Biochemist: A phenylalanine in a loop near the N-terminus stands out at this site on the PepSY domain-containing protein from Mesorhizobium sp. YM1C-6-2. Our binder is a nanobody, numbered sequentially along its chain.

Target: MTANPAPAQNFCAARAEMVKSLADKFKENPTAVGQIDGSAVIEVFVSEKGSWTILATDTNGQSCVVSAGEGFEFNVAALGEGA

Starting nanobody: QVQLVESGGGLVQPGGSLRLSCAASRSISDSLAAGWYRQAPGKERESVASHIYGASPEYADSVKGRFTISRDNAKNTVYLQMNSLKPEDTAVYYCTTLYPDEGSQSWGQGTQVTVSS

Folding the sequences together gives this model.
Amino acid sequence: MTANPAPAQNFCAARAEMVKSLADKFKENPTAVGQIDGSAVIEVFVSEKGSWTILATDTNGQSCVVSAGEGFEFNVAALGEGA
Amino acid sequence: QVQLVESGGGLVQPGGSLRLSCAASRSISDSLAAGWYRQAPGKERESVASHIYGASPEYADSVKGRFTISRDNAKNTVYLQMNSLKPEDTAVYYCTTLYPDEGSQSWGQGTQVTVSS
Repeated sequence: MTANPAPAQNFCAARAEMVKSLADKFKENPTAVGQIDGSAVIEVFVSEKGSWTILATDTNGQSCVVSAGEGFEFNVAALGEGA
Repeated sequence: QVQLVESGGGLVQPGGSLRLSCAASRSISDSLAAGWYRQAPGKERESVASHIYGASPEYADSVKGRFTISRDNAKNTVYLQMNSLKPEDTAVYYCTTLYPDEGSQSWGQGTQVTVSS
């Protein structure tokens, strides 16, 4: 959030194209999903290196990037037996 | 963090064309996305065009059919071709990119586009 109002503008594409780009380029695959309400879902994509991208996908199948970063964990260290 | 430098802005008459360029200090073929935003005085910054790697570009309704985003990976540059320019297109235009390993969008300093007779 900045002092200037952030426009409701994100990088967007059809979900299938977005998924392919994340998988092909960044090895990020769908890992979690949540509903916002009847209008959209949040999807989390994560790579084995821990890079991550969060998408919001609307009812028309358009996905927009909400955020991205590094260092993503699911507390899998406590489940690290056998990898 | 990638550095972005926009160029190609200027004064143009209504109906004219300009091509904006955004030179990146890091390979744009490694980015997830690149795009262009604009901000007119006293108005909110708005997305103009966006392009996810490997996907079709997206455009604001106000510029569809007139503006085209493109990339030249060999020159490490993102372009915005602006045709049929109107006075309401007057704004500072900002290039932006997203590399997931950088965590946040990067922004250029902007280039002024002025459309007036």

Structural biologist: That is the target's F11, flanked in the starting model by binder A33, S50, I52, T96, L98 and Q105. All structures and outcomes here are computed, not measured.

Biochemist: In CDR1, S29 makes a backbone hydrogen bond to target K25, L32 rests against target L22 and F26, and G35 grazes F11. How would a mutant with S29F, L32R and G35S fare?

Structural biologist: Likely far worse than the start. The model cannot place it reliably. Arginine may put charge against a nonpolar patch, but the three changes cannot be separated.

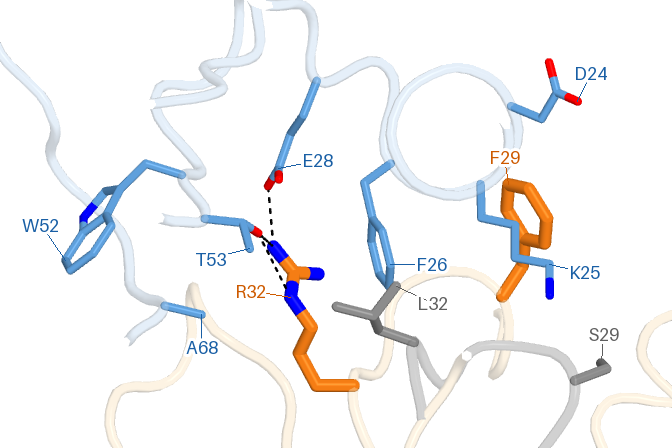
Binder changes L32R and S29F near target K25 and F26, with old side chains gray, new ones orange and target residues blue. Throughout, dashed lines are the polar contacts of just the one model drawn; the text counts only contacts that most of the models share.

Biochemist: Do S29N, S31D and A34G hurt? S29 bonds to target K25, while S31 and A34 only brush target F26 and F11, respectively.

Structural biologist: Yes, predicted binding suffers. N29 keeps the backbone bond, and D31 adds another to K25, plus a salt bridge. However, binder E58 loses its hydrogen bond to target Q62. An exposed salt bridge may be worth little, since both charges are already comfortable in water.

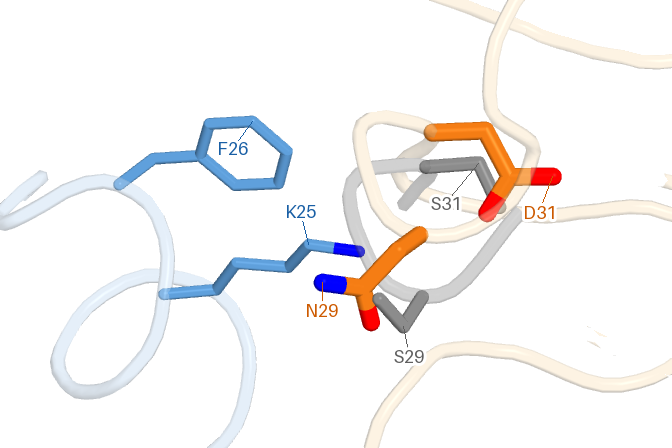
S31D and S29N beside target K25 and F26.

Biochemist: Are L32Y and D101E likely to harm the interaction? L32 meets target L22 and F26, and D101, in CDR3, lies against the like-charged target E70.

Structural biologist: Yes, they likely do, and no dependable pose emerges. Tyrosine may fit the leucine's space poorly, and glutamate keeps the negative charge beside E70.

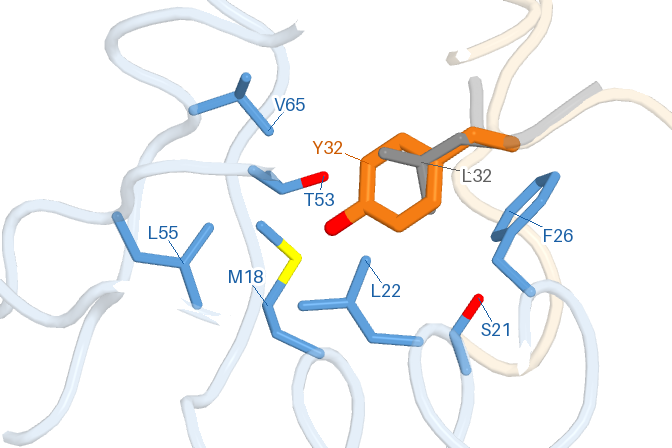
L32Y among target M18, L22, F26 and V65.

Biochemist: Is the mutant with G54L, E58R and P100I better, worse or the same? In CDR2, G54 has no lasting contact, while E58 touches target C12 and bonds to Q62. P100 leans on target F26.

Structural biologist: Far better in the prediction, so it becomes the working design. L54 reaches target K20 and D24. R58 keeps the old contacts, touches target A13 and bonds to the backbone of C12. I100 lies against target F26 and A68 and forms a backbone hydrogen bond with G69, plausibly because isoleucine has the amide hydrogen that proline lacks. Binder Y53 also gains contacts, while Y37 lets go of target Q9. No single change can claim the gain.

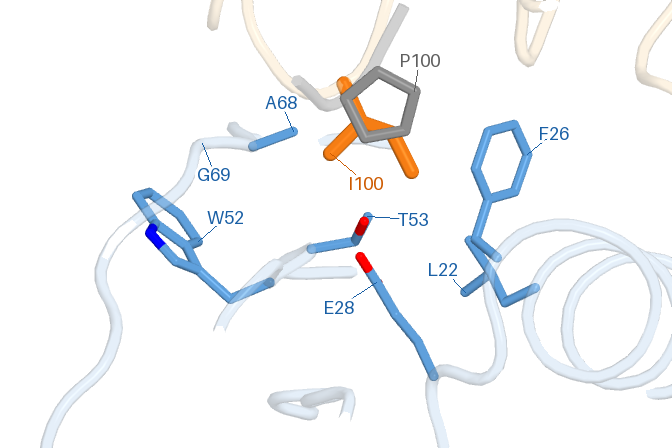
P100I beside target F26, A68 and G69.

Biochemist: Are L32V and G35Y neutral? L32 still sits against target L22 and F26, with G35 just reaching F11.

Structural biologist: No, they are predicted to be strongly detrimental, with no settled pose. Valine may fall short of the patch, and tyrosine may crowd F11.

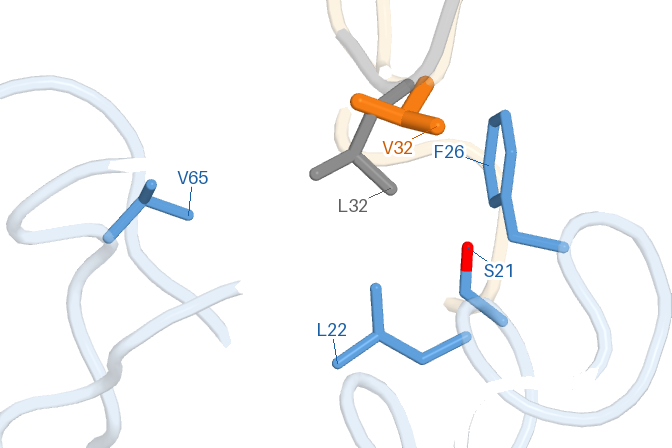
L32V, laid onto the earlier design's pose, near target L22, F26 and V65.

Biochemist: What's the verdict on S31G, L32G and I100V? S31 skims target K25 and F26, L32 contacts L22 and F26, and I100 spans F26, A68 and G69.

Structural biologist: Unfavorable: much weaker predicted binding, and an uncertain placement. Every change trims a side chain near F26, and the glycines may also loosen CDR1.

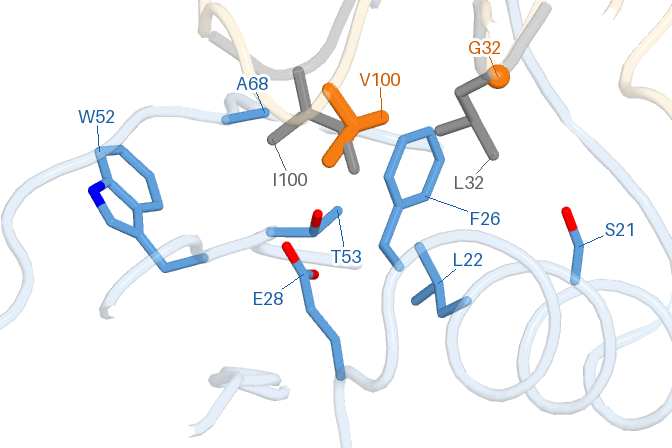
I100V and L32G around target L22, F26 and A68.

Biochemist: How would S29T, A33M and Q105M compare with the working design? S29 bonds to target K25, A33 touches F11, and Q105 now touches target N10 and F11 and bonds to N10.

Structural biologist: Likely far worse. There is no trustworthy pose to inspect. Methionine might not fit where alanine meets F11, but that is a guess.

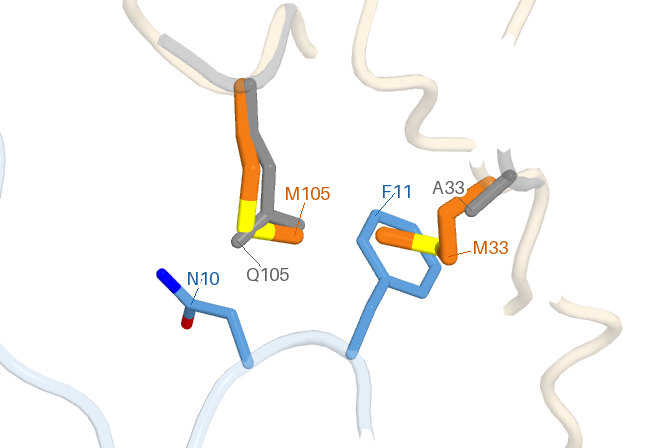
Q105M and A33M, laid onto the earlier design's pose, beside target N10 and F11.

Biochemist: Before I order S29P with I100A, do they hurt? S29 has its backbone bond to target K25, and I100 holds target F26, A68 and G69.

Structural biologist: Yes, predicted binding suffers badly. P29 keeps the bond. A100 still touches F26 but loses A68 and the bond to G69. Alanine has an amide hydrogen too, so the larger side chain may help position the backbone. Proline could separately strain CDR1.

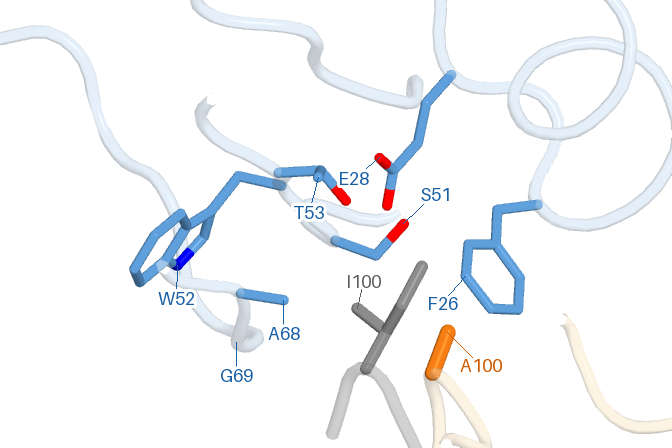
I100A near target F26, A68 and G69.

Biochemist: Are Y53T and S56T likely to do damage? Binder Y53 lies along target S21, D24 and K25, bonding to S21 and D24. S56 bonds to target E17 through backbone and side chain.

Structural biologist: No, they should actually help, and this becomes the working design. Binder T53 keeps only its backbone bond to S21, while T56 preserves the bonds to E17. Binder L54 shifts onto S21, I52 regains target A13, and I100 rests on G69. CDR2 may sit more comfortably against this helix, though the contacts don't clearly explain the gain.

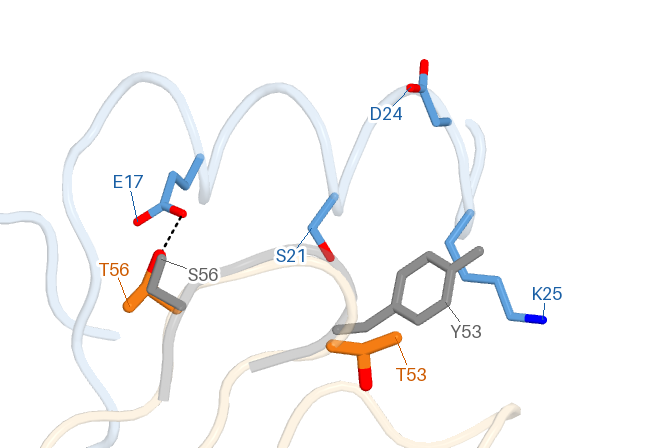
Y53T and S56T along target E17, S21, D24 and K25.

Biochemist: Better, worse or the same with I100W and G103N? I100 covers target F26, A68 and G69, and G103 hardly reaches A68.

Structural biologist: Worse, by prediction. N103 makes no stable contact. W100 spreads out to target E28, S51 and E70 and hydrogen-bonds with the target's E28, W52 and T53. Yet the G69 backbone bond goes, and binder L32 leaves target L22. The large ring may gain its contacts by displacing better ones.

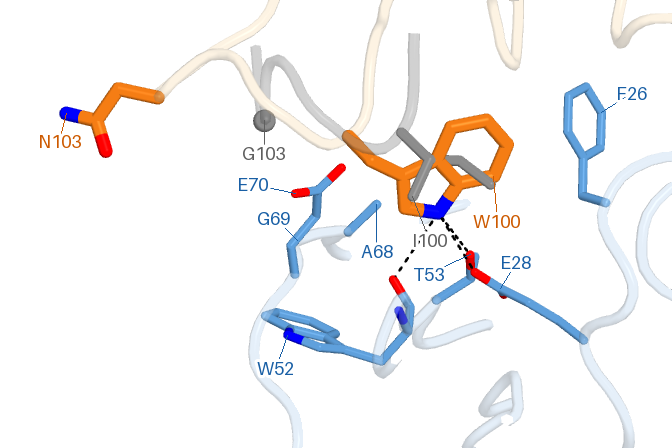
I100W and G103N near target F26, E28, W52, T53 and G69.

Biochemist: Is A33W with G35M neutral? A33 sits against target F11, and G35 at its edge.

Structural biologist: No, it is predicted to be very detrimental, and the model finds no convincing arrangement. The added bulk probably fills space that F11 needs.

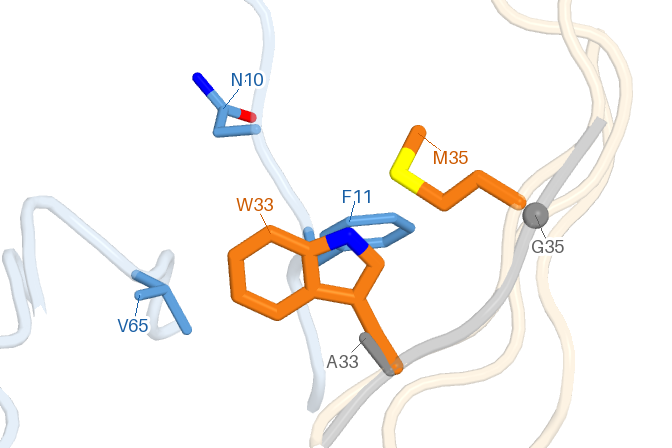
A33W and G35M, laid onto the earlier design's pose, near target N10, F11 and V65.

Biochemist: And the verdict on A34L with G35D? Both original residues only skim target F11.

Structural biologist: Unfavorable: far weaker modelled binding. L34 has no persistent target contact. D35 presses on F11, and binder S50 loses touch with it. Aspartate may intrude on the ring's space, bringing a charge that is costly to bury.

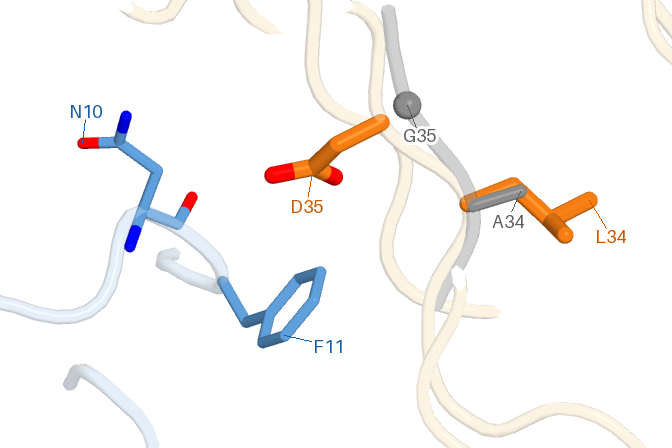
G35D and A34L beside target N10 and F11.

Biochemist: Were the binder to carry T56L and D101F, how would it fare? T56 bonds to target E17, and D101 lies against target E70.

Structural biologist: Likely far worse. L56 keeps the backbone bond but has no hydroxyl for E17. F101 still touches E70. The like-charge pairing is gone, but each glutamate now faces a nonpolar side chain, which may cost more.

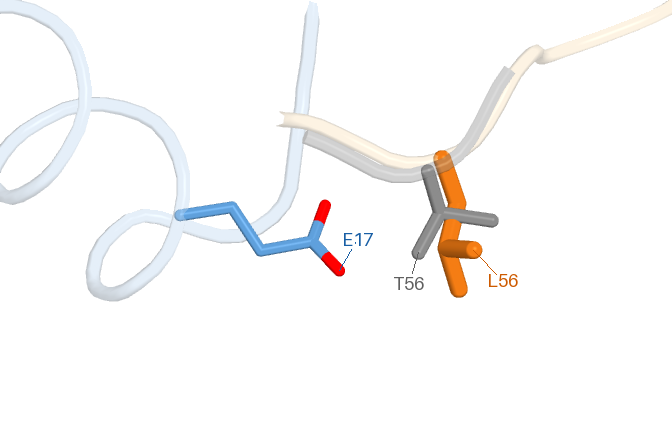
T56L beside target E17.

Biochemist: Do S31N, I100G and D101F hurt? S31 brushes target F26, I100 engages F26, A68 and G69, and D101 meets E70.

Structural biologist: Yes, predicted binding drops sharply. N31 remains marginal and F101 stays on E70. G100 scarcely reaches A68 and G69, losing F26 and the backbone bond. Lost packing and a floppier CDR3 are plausible causes, though F101 may contribute.

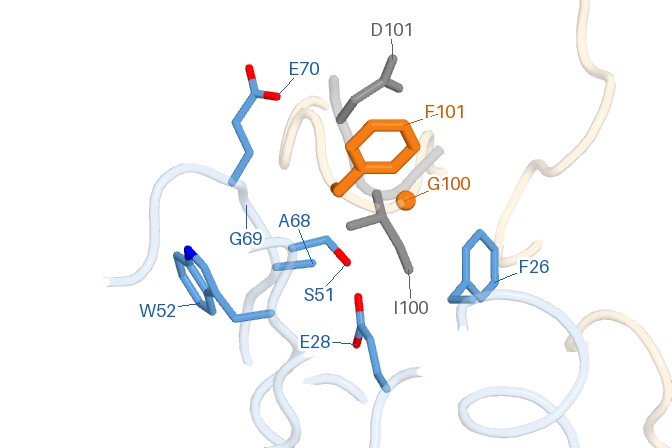
I100G and D101F near target F26, A68, G69 and E70.

Biochemist: Are D30G and L98F likely to harm the interaction? D30 grazes target K25 and F26, and L98 bridges target F11 and V65.

Structural biologist: No, it probably stays about the same, so neither is carried forward. G30 only brushes F26. F98 keeps leucine's contacts and adds target A68, while binder I100 packs less on G69. Small gains and losses may cancel.

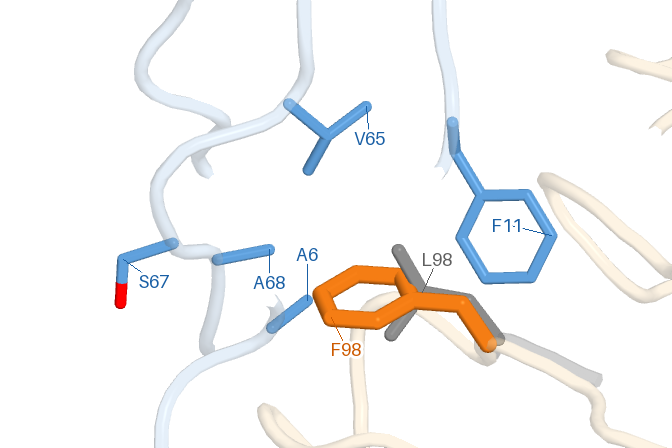
L98F among target F11, V65 and A68.

Biochemist: Better, worse or the same with D30R and L32M? D30 is at the fringe of target K25 and F26, and L32 is on L22 and F26.

Structural biologist: Predicted to be far worse. R30 hardly touches F26. M32 keeps F26 and reaches the target's T53 and V65, but leaves L22. Leucine's branched shape may suit this patch better, or arginine may sit poorly near K25.

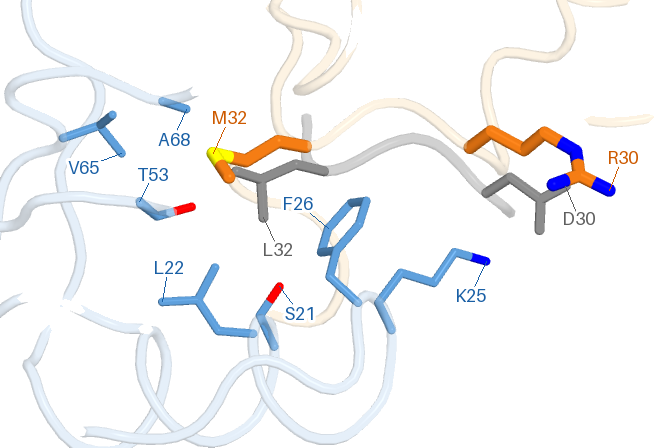
L32M and D30R near target L22, K25, F26 and V65.

Biochemist: Are D30L, R58N and L98A neutral? D30 skims target K25 and F26, R58 grips C12, A13 and Q62, and L98 touches F11 and V65.

Structural biologist: No, they are expected to be highly detrimental. L30 stays peripheral, N58 only grazes C12, and A98 loses V65. Binder G103 gains backbone bonds to target S67 and A68, but S29 loses its bond to K25. The shorter side chains at 58 and 98 probably give up too much.

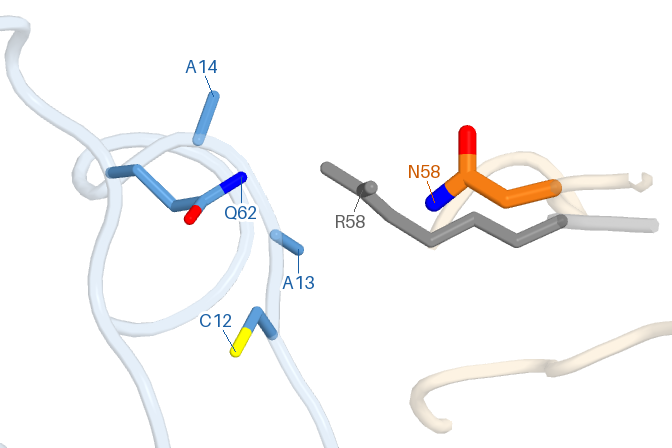
R58N near target C12, A13 and Q62.

Biochemist: What's the verdict on L98F with Q105M? L98 touches target F11 and V65, and Q105 rests on F11.

Structural biologist: Favorable: stronger predicted binding, so both are kept. F98 again adds target A68, and M105 lies against target Q9 and F11. Together they plausibly give F11 a more nonpolar surrounding. Neither is tried alone, and their earlier partners may have masked a benefit.

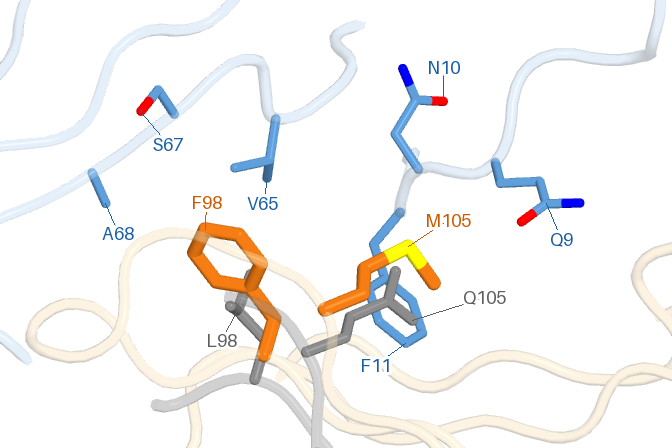
L98F and Q105M around target Q9, F11, V65 and A68.

Biochemist: Which design is best overall?

Structural biologist: That one, carrying Y53T, G54L, S56T, E58R, L98F, P100I and Q105M. It is predicted to bind far better than the start, with a confidently modelled interface.

Final nanobody: QVQLVESGGGLVQPGGSLRLSCAASRSISDSLAAGWYRQAPGKERESVASHITLATPRYADSVKGRFTISRDNAKNTVYLQMNSLKPEDTAVYYCTTFYIDEGSMSWGQGTQVTVSS

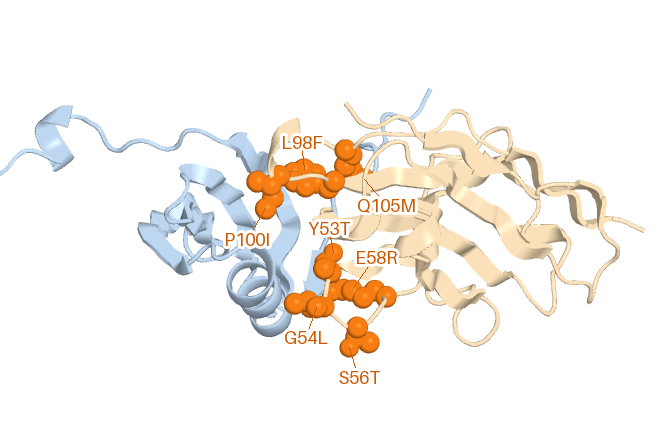
The whole final complex, target pale blue and binder pale orange, with side chains that differ from the start as orange spheres.

Biochemist: So what does this target want?

Structural biologist: Changes always come in groups, so each preference is an inference. Around target F11, the predictions favor leaving room with binder A33 and G35, and supplying nonpolar contact through I52, F98 and M105. At target F26, they favor L32, which also meets L22, and I100, with its backbone bond to G69. Every mutant replacing that leucine or that isoleucine fares worse.

In CDR2, they favor T53 and L54 at target S21, a hydroxyl at 56 for target E17, and arginine at 58 reaching target C12, A13 and Q62. They disfavor bulk or charge crowding F11, shrinking the side chains at F26, and nonpolar residues facing the target's glutamates. Extra contacts are no guarantee: neither a salt bridge to K25 nor a sprawling tryptophan at 100 comes with better predicted binding.